Designing a nanobody against a DUF7660 protein

The target is a DUF7660 domain-containing protein from a Chitinophagaceae bacterium: MQFPDTNNINSRESFIEFIELLHADLNQNKEKWENSTLETFLETLAQYAKDIQGYYDYSTPGINADTPSWKVFADMLIGASVYE

The starting nanobody is: QVQLVESGGGSVQAGGSLRLSCAASGKDFSLYPMGWFRQAPGKEREGVAALFPVFGSTYYADSVKGRFTVSLDNAKNTVYLQMNSLKPEDTALYYCAAAKRKGYPNLGPGAAGYWGQGTQVTVSA

Structure prediction before any mutation:
Amino acid sequence: MQFPDTNNINSRESFIEFIELLHADLNQNKEKWENSTLETFLETLAQYAKDIQGYYDYSTPGINADTPSWKVFADMLIGASVYE
Amino acid sequence: QVQLVESGGGSVQAGGSLRLSCAASGKDFSLYPMGWFRQAPGKEREGVAALFPVFGSTYYADSVKGRFTVSLDNAKNTVYLQMNSLKPEDTALYYCAAAKRKGYPNLGPGAAGYWGQGTQVTVSA
């Protein structure tokens, strides 16, 4: 599994490119995706969205998940793919 | 059986360097946060560095930023801690740890589910 650096996801265009890469990763590495069905992915996306502020508080203080951004959305999608 | 085994500890003079290794076995930790904690005598265990493979990001405690580097070799299932410019206050027992769940958002207090036995680092003035 290889996900792009989300610090570079800062526009609609870069987010589109990210989604295309995420889709390609699902096709190539489906067995590594804990949540590889629409049902499990959406369920876990909601759970990861609840938890993601802990990631920023720990790793990148100053990022607030309540302030929407292309980076935060991309990080949530990445987390949802693998989160148990 | 899951094991995290630290190595590379020892004694060094201030200003020196050491490289710690943590070999993981019995489980694929490639999508787990992993990192290093330390505990000096009479002090609480503190987080030193962590690596988040899913995000490709790292964390460092303020006291070690710029001096320590955490890295991962997925092929060997091994996490390293390169410690440069060592100071006497870095003297501690260093533990390798892995988060309790795949994709966990942090490696803070209570997040670790797997621990090594520790390796001693002693830095003399």

We number each chain sequentially, without an antibody numbering scheme. All structures and effects here come from computational prediction, and real binding may differ.

The site is largely helical. The target presents Tyr48, Tyr55 and Tyr58 along one stretch, and Asp75, Ile78 and Val82 along another, leading into its terminal Tyr83 and Glu84. Its Met1 and Glu34 lie in loops at the edges. The nanobody meets this surface mainly through CDR2 and CDR3. Each trial mutates the best design so far, which we call the template.

We begin with L107V in CDR3. Leu107 rests against the target's Tyr58 and hydrogen bonds to it through the backbone. Computed binding goes down. Valine still touches the ring, but the hydrogen bond is gone, perhaps because a side chain branched so near the backbone shifts the loop.

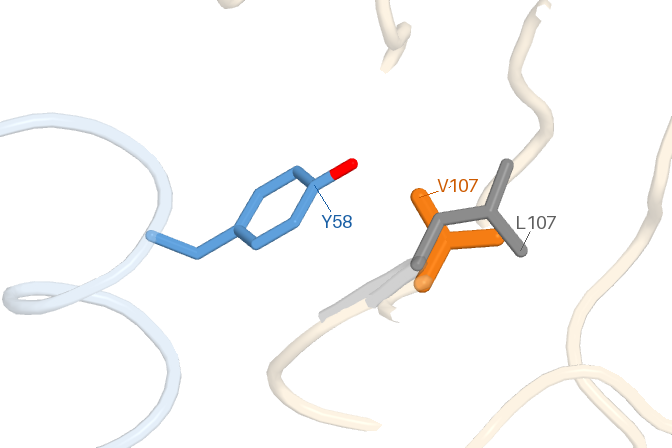
L107V beside the target's Tyr58, with the old side chain in gray, the new one in orange and target residues in blue. Here and below, any dashes link polar atoms that lie close in one sampled model; only those that persist from model to model count as bonds in the text.

Trial 2 combines F55W and S57Y in CDR2 with G103W and P105R in CDR3. Phe55 sits among the target's Tyr48, Tyr55, Asp75 and Ile78. Ser57 hydrogen bonds to target Tyr55, the backbone of Gly103 bonds to Tyr48, and Pro105 lies against Tyr55 and Tyr83. Computed binding falls sharply, and no reliable complex emerges. Four larger side chains plausibly overcrowd the interface.

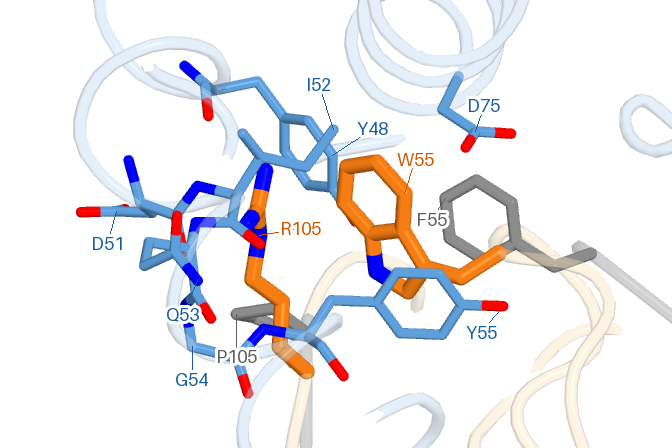
P105R and F55W, overlaid on the earlier pose, near target Tyr48, Tyr55 and Asp75.

Trial 3 pairs D28G in CDR1 with G108S in CDR3. Asp28 has no lasting contact, and Gly108 only grazes the target's Tyr58. The result is lower computed binding. Neither position changes its contacts, and the nanobody's Arg101 even gains one with target Glu84, so the contacts leave this loss unexplained.

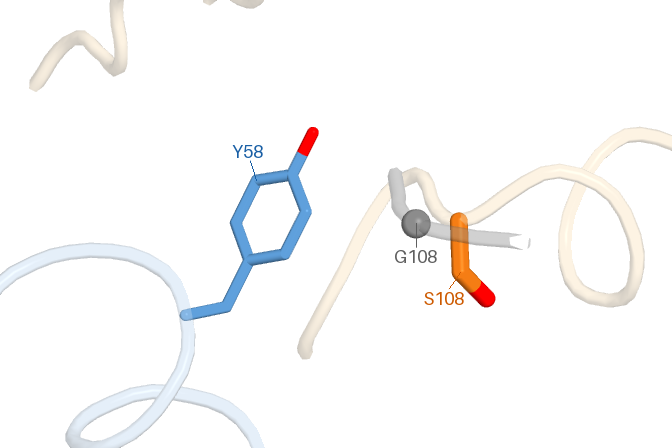
G108S next to the target's Tyr58.

In trial 4 we have V54P and G56R in CDR2, and R101K and G113A in CDR3. Val54 touches the target's Val82, Arg101 packs against and hydrogen bonds to its Tyr83, and neither glycine has a steady partner. Computed binding goes up, and this becomes the template. Pro54 reaches target Phe3 and Ile78 as well as Val82. Arg56 hydrogen bonds to the backbone of Phe3 and lies along Pro4 and Asp5. Lys101 gives up the hydrogen bond but touches Tyr83 and Glu84, while Ala113 makes no lasting contact. The wider grip on the target's N-terminus may explain the gain, though no mutation is isolated.

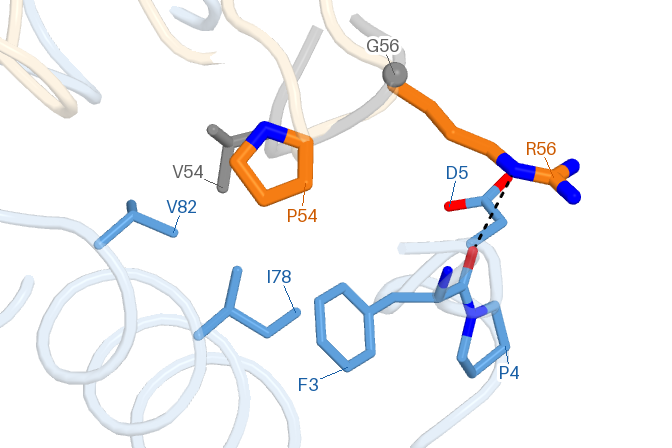
V54P and G56R with target Phe3, Pro4, Asp5, Ile78 and Val82.

Trial 5 makes F52V in CDR2 and P105M. Phe52 covers the target's Tyr55, Tyr58 and Ser59, and Pro105 meets its Tyr55 and Tyr83. Down goes computed binding. Valine loses Ser59, while methionine adds Tyr48, Asp51 and Ile52. Touching more of the target evidently need not help, and losing proline's rigidity or the larger side chain at 52 may outweigh it.

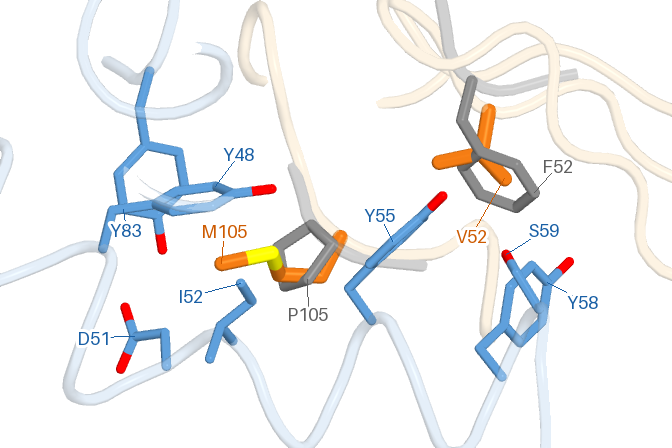
P105M and F52V among target Tyr48, Asp51, Ile52, Tyr55 and Tyr58.

Trial 6 brings F52W, F55K, S57Y and K101R. The two phenylalanines together cover the target's three helical tyrosines and Ile78, Ser57 bonds to its Tyr55, and Lys101 touches its Tyr83 and Glu84. Computed binding drops steeply, leaving no dependable pose. Putting a charge in a largely nonpolar pocket, with extra bulk on either side, is a likely cause.

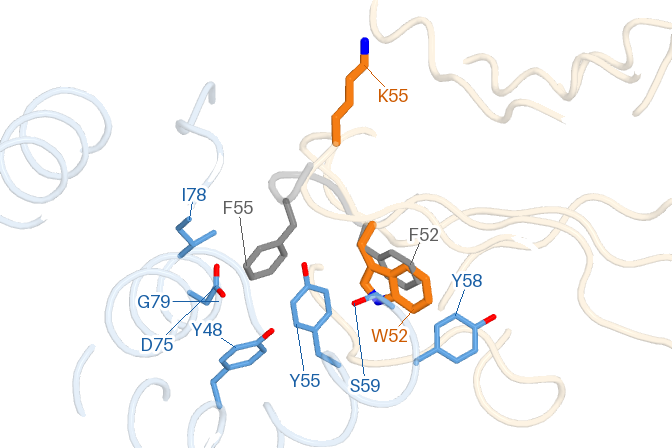
F55K and F52W, overlaid on the earlier pose, with target Tyr48, Tyr55, Tyr58 and Ile78.

Trial 7 is P54I alone. Pro54 sits against the target's Phe3, Ile78 and Val82. Computed binding rises, so we carry isoleucine forward. It has the same three partners but may fill this hydrophobic patch better, or free the backbone of CDR2. Elsewhere a few contacts come and go: Arg56 reaches target Gln2, and Gly103 regains a backbone hydrogen bond to Tyr48 that lapsed in trial 4.

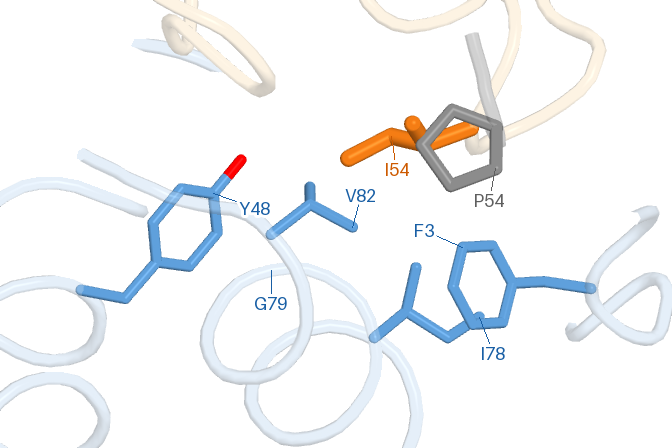
P54I among target Phe3, Ile78 and Val82.

Trial 8 joins F52L to three CDR3 mutations, K100H, Y104L and L107W. Phe52 lies on the target's Tyr55 and Tyr58, Lys100 and Tyr104 brush its Glu84 and Tyr83 respectively, and Leu107 has its backbone bond to Tyr58. We see a large fall in computed binding. Yet the new residues keep much the same partners, and tryptophan preserves the bond. The nanobody's Leu31 and Ala50 lose contacts, but that hardly explains so large a fall.

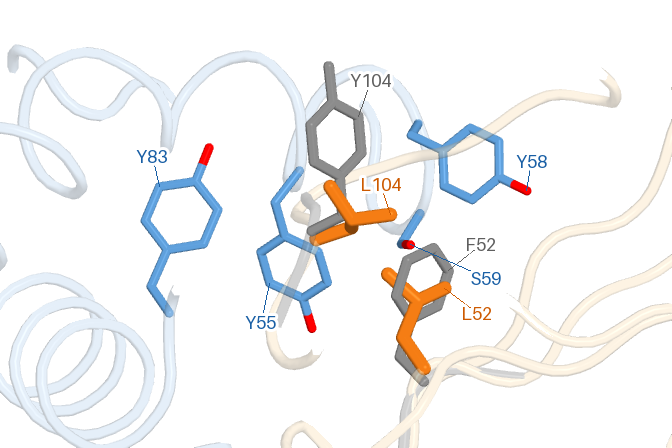
F52L and Y104L with target Tyr55, Tyr58 and Tyr83.

For trial 9 the mutations are K102D and P105L. Lys102, in CDR3, forms a salt bridge with the target's Glu34 and a backbone hydrogen bond with its Glu84, while Pro105 contacts Tyr55 and Tyr83. Computed binding goes far down, and the nanobody shifts position. Asp102 ends up faintly touching target Glu20 and Ala24, and the backbone of Leu105 bonds to Gln28. A negative charge between two glutamates would be repelled, which could drive the move, although the proline is lost too.

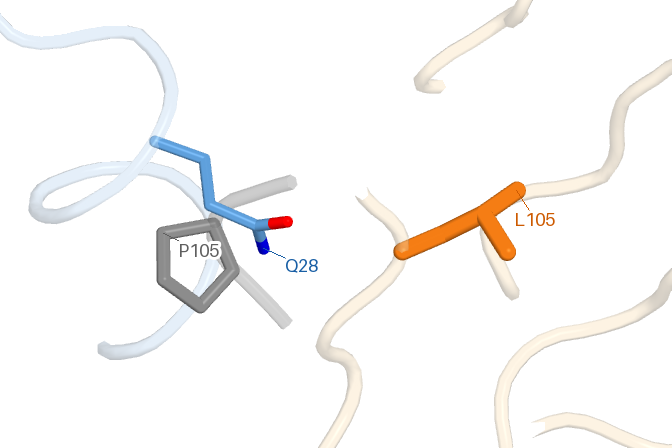
P105L near target Gln28, with the old binder overlaid on the new pose.

Trial 10 tests Y32S in CDR1 with I54F. Tyr32 just grazes the target's Glu84, and Ile54 contacts its Phe3, Ile78 and Val82. Computed binding holds about level, and the template stays. Serine has no steady partner, and phenylalanine keeps Phe3 and Val82 but loses Ile78. New CDR3 contacts with target Glu84 and Asp51 may offset that loss.

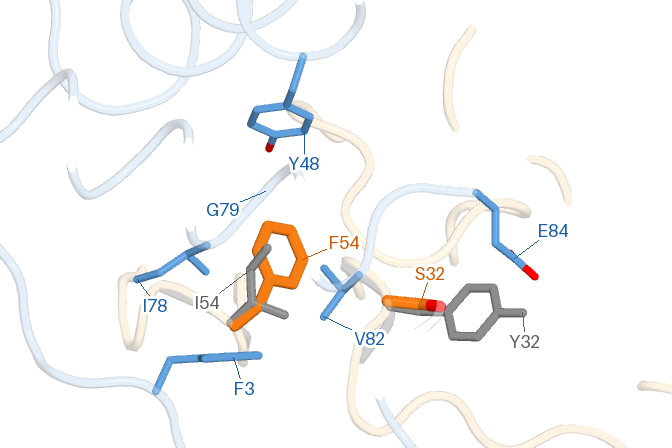
I54F and Y32S with target Phe3, Ile78, Val82 and Glu84.

Trial 11 makes I54V, R56G, A99D and L107F. Ile54 occupies its hydrophobic patch, Arg56 lies along the target's Gln2 and Asp5, Ala99 in CDR3 has no regular partner, and Leu107 bonds to Tyr58. Computed binding plunges, and the model cannot place the nanobody with confidence. The starting design had both Val54 and Gly56 and still docked, so the new aspartate or phenylalanine probably contributes.

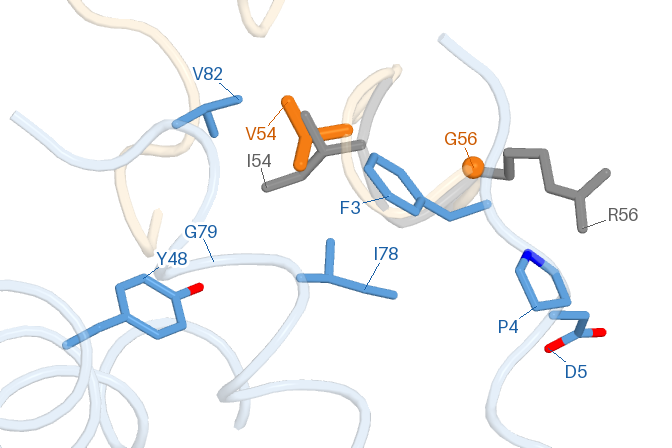
I54V and R56G near target Phe3, Pro4, Asp5, Ile78 and Val82.

Trial 12 combines F52L and P105R. Both original residues touch the target's Tyr55, with Phe52 also on Tyr58 and Pro105 also on Tyr83. Computed binding is much lower, with no trustworthy pose. A long, charged arginine may fit poorly where a compact ring meets tyrosines, but leucine could share the blame.

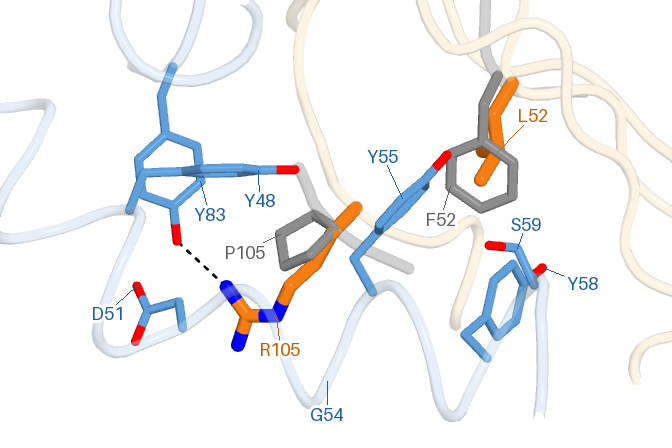
P105R and F52L around target Tyr55, Tyr58 and Tyr83.

Trial 13 pairs L31T in CDR1 with F52M. Leu31 touches the target's Met1 and Val82, and Phe52 its Tyr55 and Tyr58. Up goes computed binding, and both mutations enter the template. Threonine keeps only Val82, while methionine keeps both tyrosines. The nanobody's Ser57 now also packs against target Tyr55, Lys101 returns to Tyr83, and Asn106 hydrogen bonds to the backbone of target Gly54. A flexible, unbranched methionine may let the loops settle closer, though threonine could matter as much.

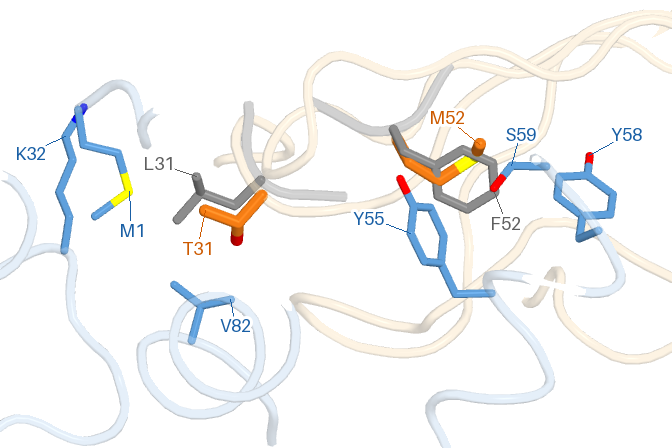
F52M and L31T with target Met1, Tyr55, Tyr58 and Val82.

Trial 14 introduces M52I, R56Y, K102V and P105Y. Met52 spans the target's Tyr55 and Tyr58, Arg56 meets its Gln2 and Asp5, Lys102 engages Glu34 and Glu84, and Pro105 rests on Tyr55. Computed binding declines heavily, and no convincing complex forms. Removing two positive charges that face acidic residues seems costly, and the other two changes may disturb packing on the tyrosines.

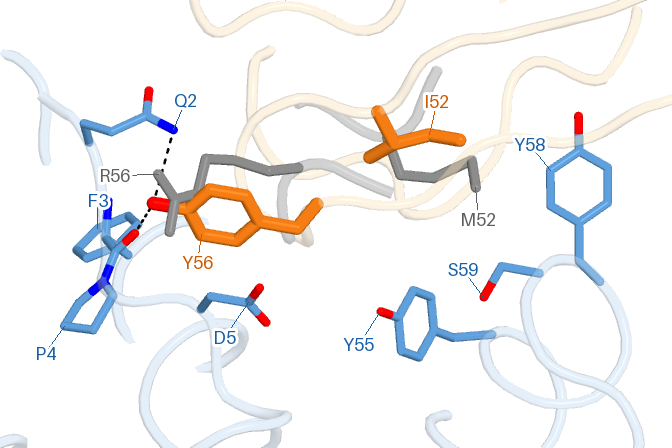
R56Y and M52I near target Gln2, Asp5, Tyr55 and Tyr58.

In trial 15 we make T31N and F55Y. Thr31 contacts the target's Val82, and Phe55 sits among its Tyr48, Tyr55, Asp75 and Ile78. This lowers computed binding. The new tyrosine keeps those partners and adds hydrogen bonds to Tyr48 and the backbone of Asp75. However, the nanobody's Gly103 loses its own bond to Tyr48, and Asn31 only skims the target. The hydroxyl may simply trade one interaction for another while the packing at 31 weakens.

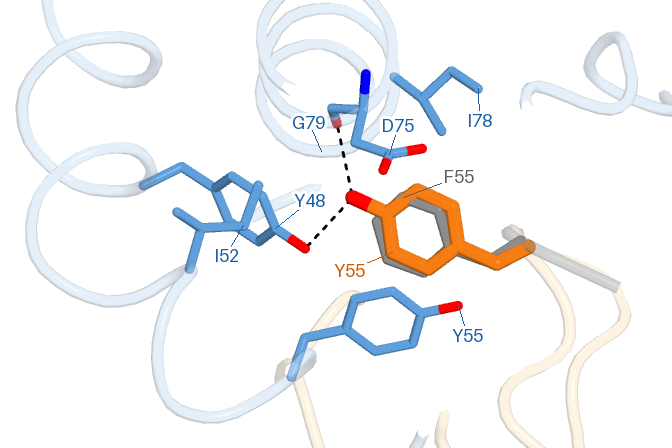
F55Y among target Tyr48, Tyr55, Asp75 and Ile78.

Trial 16 is I54F by itself, again replacing the isoleucine that meets target Phe3, Ile78 and Val82. Computed binding goes down sharply, and the pose becomes uncertain. The ring may be too bulky for this template. Yet it was tolerated in trial 10, alongside Ser32 and before the changes at 31 and 52, so its effect appears to depend on its surroundings.

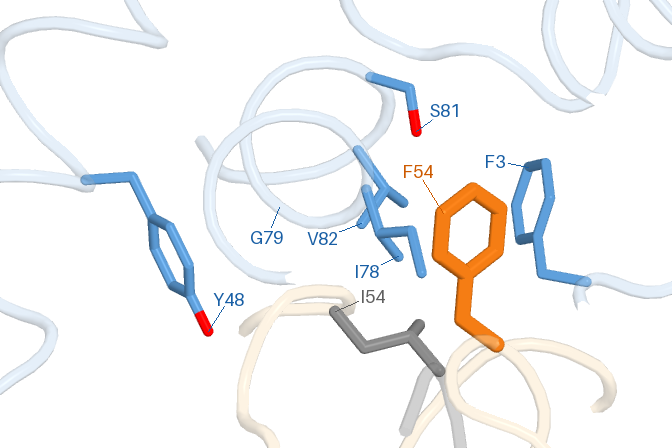
I54F with target Phe3, Ile78, Ser81 and Val82.

Trial 17 combines I54F with Y104W, N106K and A112K in CDR3. Ile54 has the same three partners, Tyr104 brushes the target's Tyr48 and Tyr83, Asn106 bonds to its Gly54 and touches Tyr58, and Ala112 has no steady contact. Computed binding again falls a long way, without a reliable pose. Since I54F does this alone, we learn little about the other three.

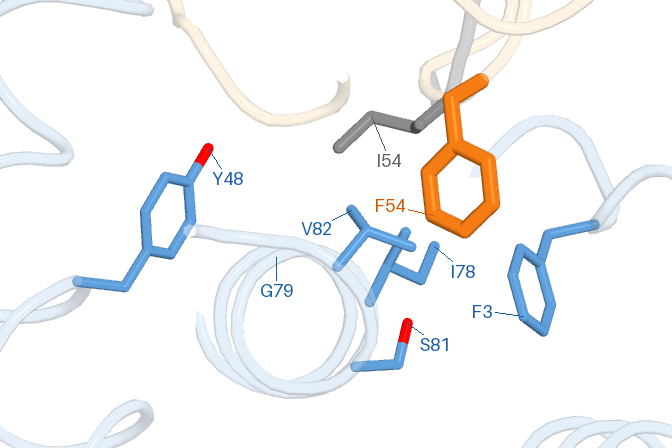
I54F near target Phe3, Tyr48, Ile78 and Val82.

Trial 18 makes M52F, I54V, N106G and L107F. Met52 lies on the target's Tyr55 and Tyr58, Ile54 on its hydrophobic patch, and Asn106 and Leu107 hydrogen bond to its Gly54 and Tyr58 respectively. The outcome is a steep drop in computed binding. Positions 52 and 54 keep their partners, but both CDR3 hydrogen bonds vanish, and Gly106 scarcely reaches the target. A new salt bridge from the nanobody's Asp28 to target Lys32 apparently cannot compensate for the looser CDR3.

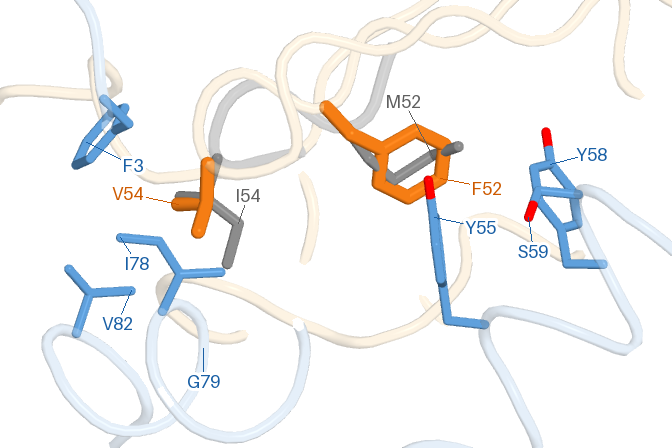
I54V and M52F with target Phe3, Tyr55, Tyr58, Ile78 and Val82.

The best design overall is therefore the one from trial 13: QVQLVESGGGSVQAGGSLRLSCAASGKDFSTYPMGWFRQAPGKEREGVAALMPIFRSTYYADSVKGRFTVSLDNAKNTVYLQMNSLKPEDTALYYCAAAKKKGYPNLGPGAAAYWGQGTQVTVSA

It differs from the start by L31T, F52M, V54I, G56R, R101K and G113A. Its computed binding is far higher, and its interface is predicted with confidence.

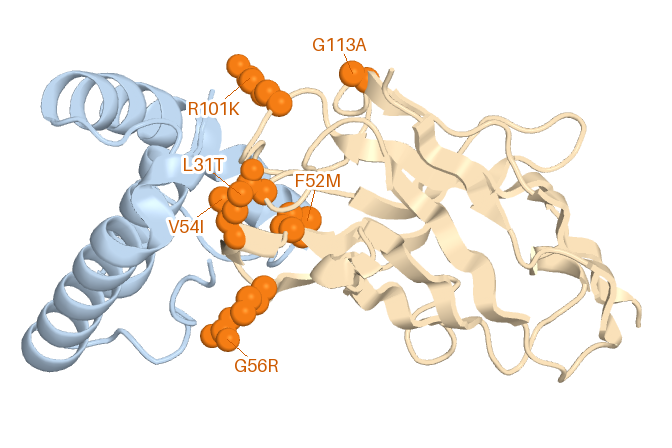
The whole final complex, with the target in pale blue, the nanobody in pale orange and the side chains that differ from the start as orange spheres.

So what does this target want? The predictions favor well-fitted nonpolar side chains in the nanobody's CDR2: methionine at 52 across the target's Tyr55 and Tyr58, isoleucine at 54 against its Phe3, Ile78 and Val82, and phenylalanine at 55 between its Tyr48, Tyr55 and Ile78. A small Ser57 supplies a hydrogen bond to target Tyr55, and Thr31 meets Val82.

Around that core they favor positive charge, with the nanobody's Arg56 near target Asp5, Lys101 near Glu84, and Lys102 paired with Glu34. In CDR3 they favor a compact Pro105, along with Gly103, Asn106 and Leu107, which hydrogen bond to target Tyr48, Gly54 and Tyr58 respectively.

The predictions argue against extra bulk in the core, charge at 55 or 105, an acid at 102, and trading Leu107 for valine or an aromatic. Only the preferences at 54 and 107 are tested by single mutations, so the rest are inferences from contacts and from mutations made together.